# A minibinder for an S24 family peptidase

The target is an S24 family peptidase from Lactobacillaceae, possibly a single domain of it. Its binding site spans several strands, neighbouring loops and a short helix.

Target sequence: MGLKADTVVDKIHDTVVQLLPARQQNVYTYTEDQLKQQQNENVLPFPEQREIVTGCGTAAGAPIDGDTQDAEVSKTRVNVGDIPSSADEIVTVEGDSMEPDYPKYSQIFVRWQDTIDDGDLAVVRVADEGVTFKQVSRDYQQKKIVLHSLNDAYPDRYLDPEDVSIIGVVLN

The 82-residue starting binder: MSAEERRRVIREFRAFLWEQFRRQGLLDVPSHPKFLNNLWFAEGEPEVDMEEVDAFVEELKARPGFAPVRERLEEYKRALRQ

The binder faces the site mainly with helices 1 and 2. All structures and binding outcomes here come from computation rather than experiment. Each variant is made from, and compared with, the parent sequence, meaning the best design so far.

## Helix 2 and the loop beyond it

What does R11H/W40F do? Binder R11 has no lasting target contact, while W40 nestles among target I116, V136, R138, I145, P161, V164 and I166 and hydrogen-bonds to the target backbone.

Predicted affinity decreases sharply, and the variant cannot be placed reliably on the target. Phenylalanine is smaller and lacks tryptophan's ring NH, a plausible cause, though R11H may contribute.

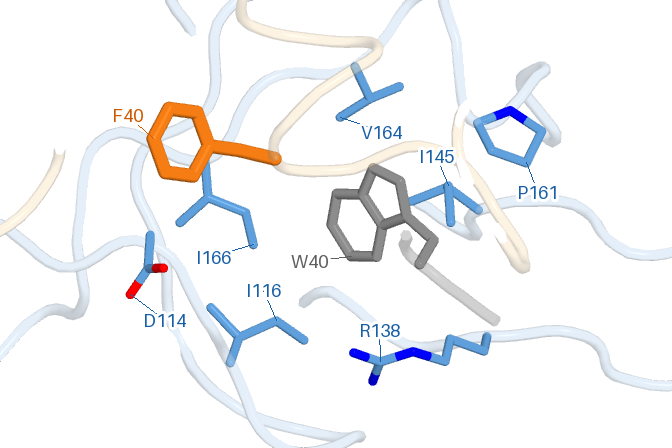
W40F overlaid on the parent's pose near target I116, R138 and I145, with the old side chain gray, the new one orange and target residues blue. Only one of the repeated predictions is pictured each time, with dashes for its possible hydrogen bonds; some don't hold up in repeat predictions, and the text doesn't count them.

How does P46A fare, replacing a loop proline that makes no regular contact with the target?

It is predicted to bind much more tightly and becomes the parent sequence. A46 stays off the target too, but the binder repositions. Binder R11 gains a salt bridge to target D117, W18 a hydrogen bond to the I166 backbone, and P33 contact with S165. Binder R22 loses its bonds to target D88 and W112, and L27 leaves V73. Removing proline's backbone constraint may let the binder settle better.

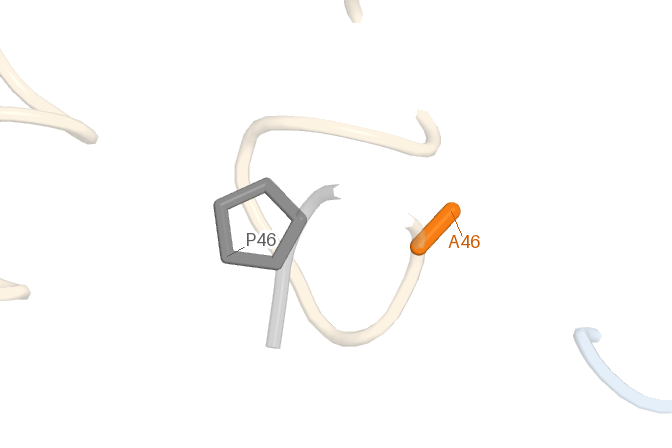
P46A, with the old binder overlaid on the new pose and no target residue near enough to draw.

What follows from L36D/R72Y, when binder L36 only grazes target D114 and R72, in helix 4, lies off the interface?

This is a far poorer predicted binder, with no dependable binding arrangement. A new negative charge near target D114 could be repulsive, but either replacement might also disturb the binder's fold.

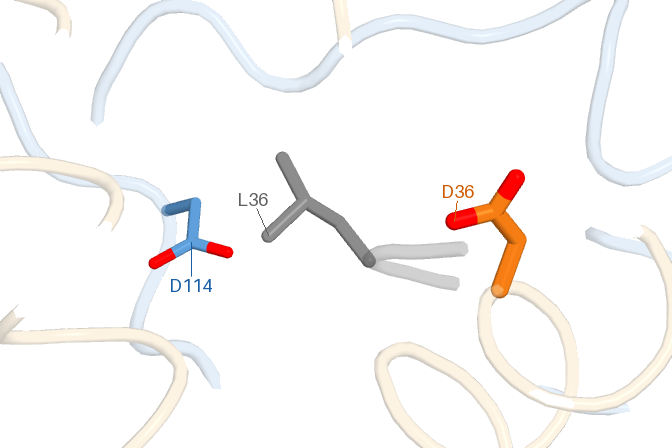
L36D overlaid on the parent's pose beside target D114.

## Helix 1 and the following loop

What happens with L27Y, at a binder loop position that just brushes target S165?

The variant is predicted to bind more weakly. The tyrosine finds no stable partner, and binder R14 no longer rests against target D114. The bulkier ring may unsettle the loop and the helix before it.

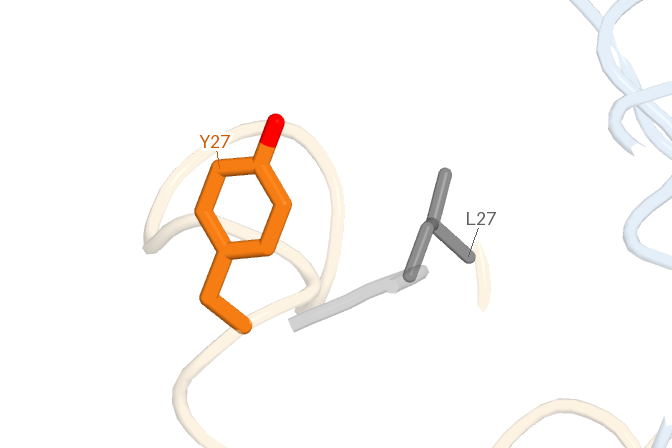
L27Y, with the old binder overlaid on the new pose and no target residue within drawing range.

Binder A15, in helix 1, lightly touches target D114 and T115. What is the effect of A15H?

Predicted affinity is essentially unchanged, so the parent sequence stays. The histidine leans on target D114 and hydrogen-bonds to it, but an exposed bond may do little more than replace one to water.

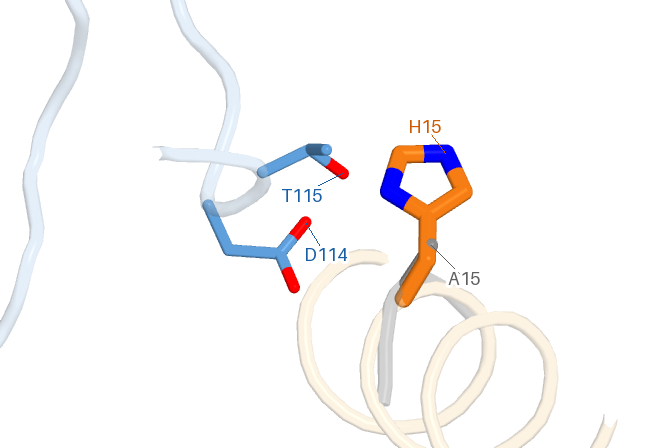
A15H beside target D114 and T115, with the old binder overlaid on the new pose.

## Along helix 2

How does P33R/E75W compare? Binder P33 sits against target S165, and E75, in helix 4, is away from the interface.

The pair is expected to enhance affinity, and both replacements enter the parent sequence. R33 lies along target A127, E162, D163 and V164, hydrogen-bonding to S165 and the E162 backbone, while W75 stays clear of the target. A long, positive side chain plausibly suits this acidic patch, although neither replacement is tested alone.

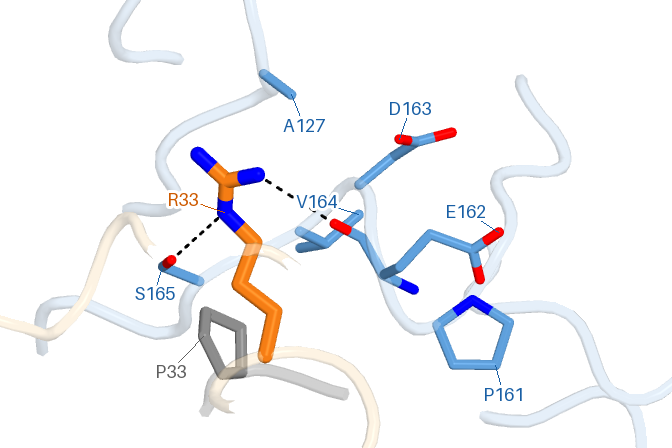
P33R with target A127 and P161 through S165.

What does W40L do? Binder W40 now contacts target I116, D117, V136, S137, R138, I145 and I166, with hydrogen bonds to the I116 backbone and, through its own backbone, to R138.

The variant is predicted to bind far more weakly. Leucine keeps the backbone bond but reaches only target T115 and R138, and binder W18 loses its hold on target W112, Q113 and I166. Leucine seems too small to fill this largely hydrophobic pocket, and the loss spreads to helix 1.

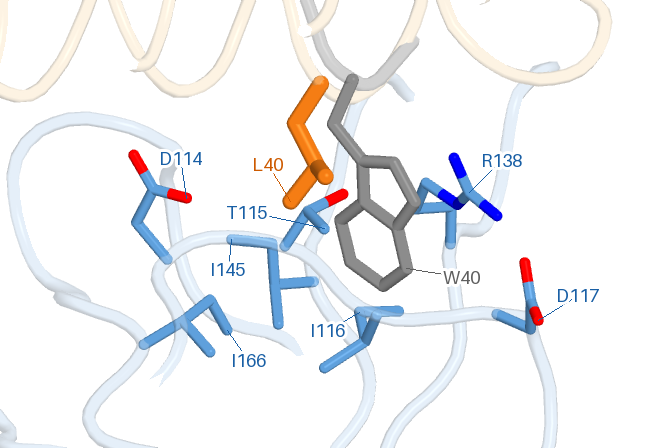
W40L among target T115, I116, R138, I145 and I166.

In the loop after helix 2, binder E45 rests on target Y140 and hydrogen-bonds to it through the backbone. What comes of E45R?

Predicted affinity holds about level, and the replacement is not kept. Arginine still lies against target Y140, though the hydrogen bond disappears. Neither that bond nor the sign of the charge appears decisive.

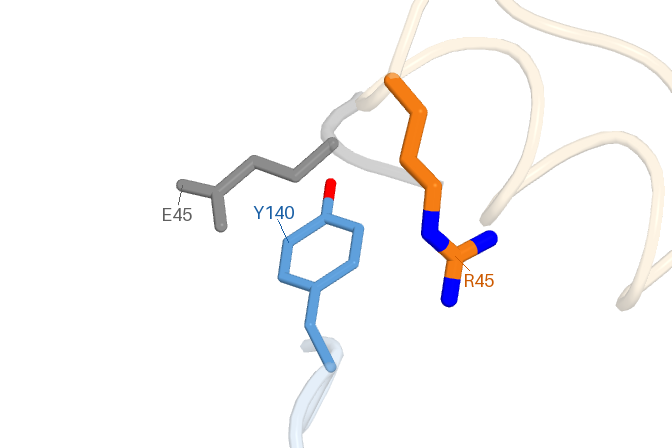
E45R next to target Y140.

What about P30S, at the start of helix 2, where the proline makes only glancing contact with target E162?

It is about as good a predicted binder as the parent sequence, which is retained. Serine touches target E162 just as lightly, suggesting that this edge position contributes little.

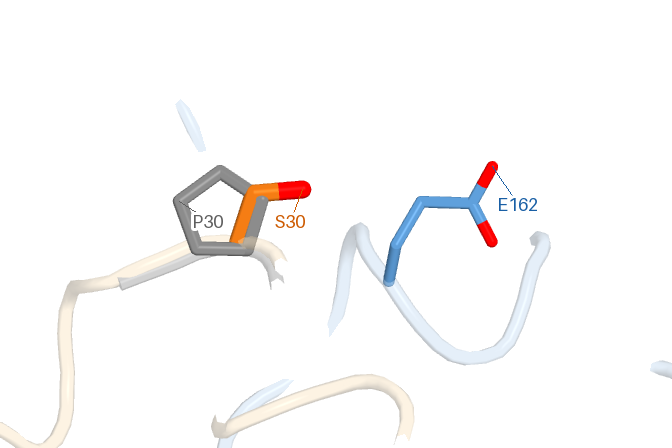
P30S next to target E162.

## Across both helices and their loops

How does W18I/D28A turn out? Binder W18 covers target W112, Q113, D114 and I167 and hydrogen-bonds to the I166 backbone, while D28, in the loop, forms a salt bridge with target R125.

Predicted affinity decreases. I18 contacts only target D114, and A28 lets go of the target. The binder moves, with its R22 replacing R14 as the salt-bridge partner of target D114. The missing ring and the missing charge could each be responsible.

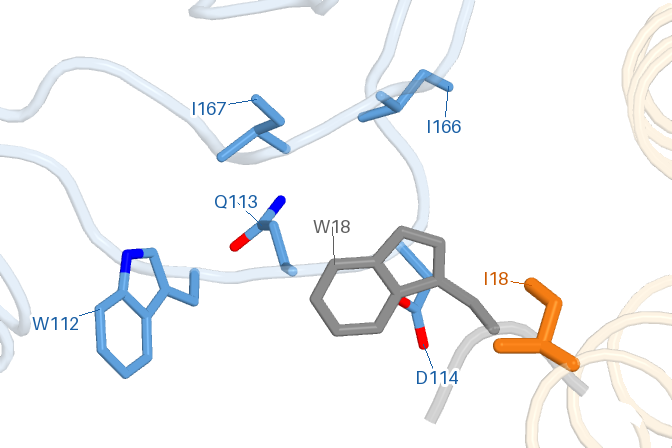
W18I near target W112, Q113, D114, I166 and I167.

What is the result of R11L/N37Q? Binder R11 now touches target T115 and pairs with D117. N37, in helix 2, fits against target I145 and P161 and hydrogen-bonds to the backbones of P161 and V164.

The pair is expected to reduce affinity greatly. L11 cannot form the salt bridge and scarcely reaches target T115. Q37 keeps the bond to target V164 but loses the one to P161, and trades I145 for E162. The binder shifts, and its W18 leaves target W112. Both the lost charge and the longer amide are plausible causes.

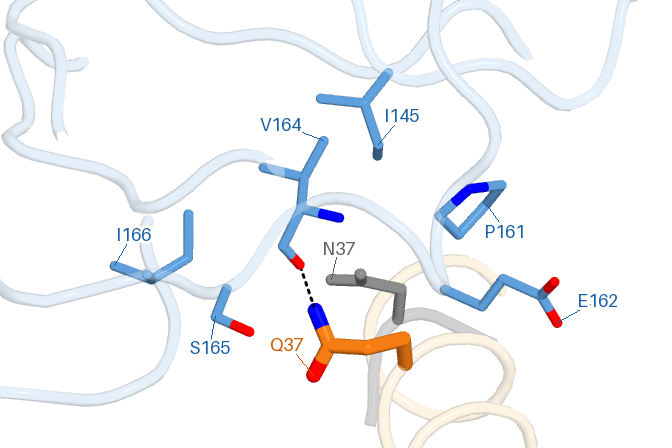
N37Q near target I145, P161, E162 and V164.

What does P30V/E45M do, with binder P30 skimming target E162 and E45 resting on and backbone-bonded to Y140?

It is a much poorer predicted binder. V30 presses against target E162, M45 stays on Y140 without the hydrogen bond, and binder W18 loses target I167. These modest changes do not explain the drop, since E45R loses the same bond harmlessly.

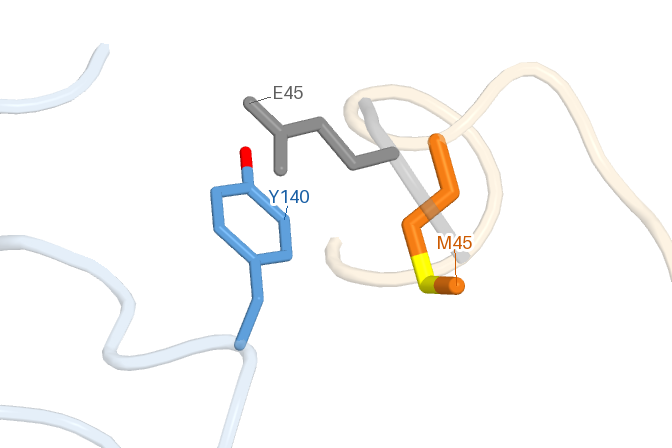
E45M next to target Y140.

Binder R14 holds target D114 through close contact, a salt bridge and a hydrogen bond to its backbone, while the L27 backbone bonds to target S165. How does R14I/L27A fare?

The variant is predicted to bind more weakly. I14 contacts target T115 instead, A27 only brushes S165, and binder W18 slips off target I167. New bonds from binder D28 to target S165 and from E43 to R138 do not compensate. Losing the positive partner for target D114 probably matters, but L27A may share the cost.

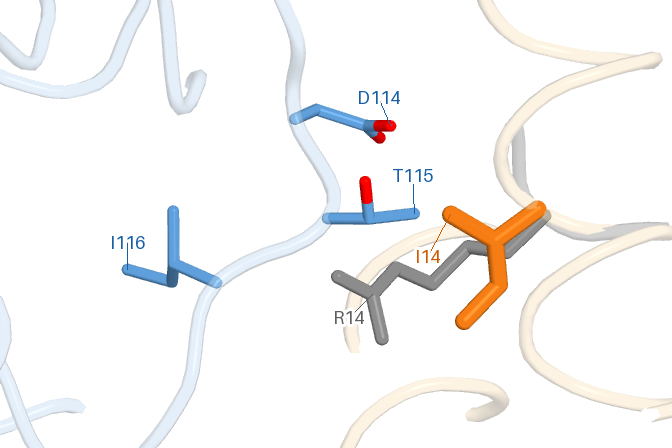
R14I beside target D114, T115 and I116.

What happens with W18R/F41L? Binder W18 spans target W112 to D114, I166 and I167, and F41, in helix 2, lies against target R138, Y140, K143, K144 and I145.

Predicted affinity decreases steeply. R18 forms a salt bridge with target D114 but gives up the tryptophan's other partners. L41 loses target K144 and I145, and the binder sits differently. A new charge pair apparently cannot make up for the broad surfaces of these aromatic residues, whose separate shares are unknown.

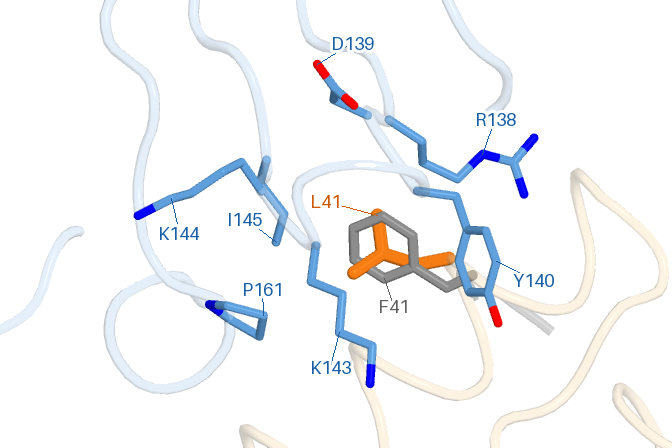
F41L among target R138, Y140, K143, K144 and I145.

What comes of D28N/W40Q, given that binder D28 pairs with target R125 and W40 occupies the pocket by target I116, V136, I145 and I166?

This variant is expected to reduce affinity substantially. Neutral N28 detaches from the target, and Q40 reaches only target T115 and R138. The binder moves, and its W18 loses target W112. The resemblance to W40L suggests that the vacated pocket could account for much of the loss.

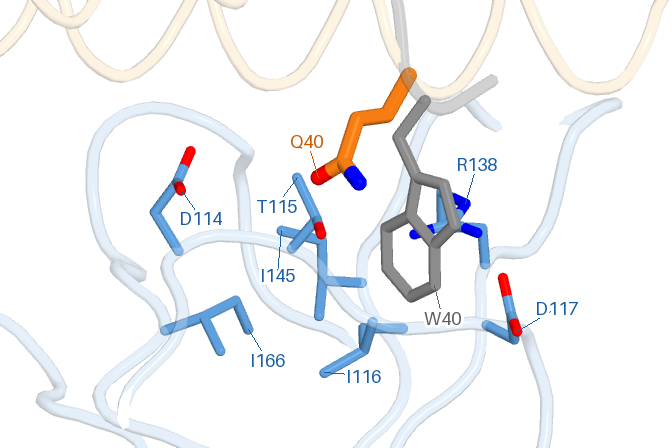
W40Q among target T115, I116, R138, I145 and I166.

## What the target wants

The best design carries P46A/P33R/E75W. It is a far better predicted binder than the start, with a confidently modelled interface.

Its sequence: MSAEERRRVIREFRAFLWEQFRRQGLLDVPSHRKFLNNLWFAEGEAEVDMEEVDAFVEELKARPGFAPVRERLEWYKRALRQ

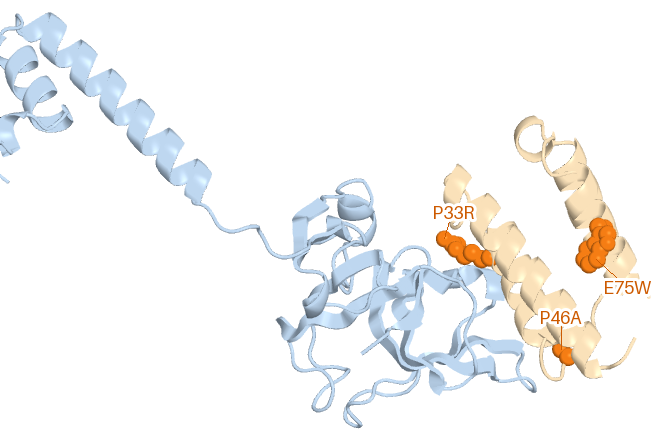
The final complex, with the target pale blue, the binder pale orange and side chains that differ from the start shown as orange spheres.

The predictions favor tryptophan at binder position 40, filling the pocket lined by target I116, V136, I145 and I166. With less certainty, because the evidence comes from paired replacements, they favor aromatic W18 against target W112 and I167, aromatic F41 beside target Y140 and I145, and the short amide of N37 bonded to the target backbone.

Around this core, they favor complementary charges, again on paired evidence: binder R11 with target D117, R14 with D114, D28 with R125, and R33 near E162 and D163. Off the interface, alanine is preferred to proline at binder position 46.

The replacements to avoid are smaller side chains at binder position 40, tyrosine at 27, and possibly an acid at 36 or the loss of the other aromatics and charge pairs. Binder positions 15, 30 and 45 each accept a polar replacement without predicted gain, but the P30V/E45M combination is strongly disfavored.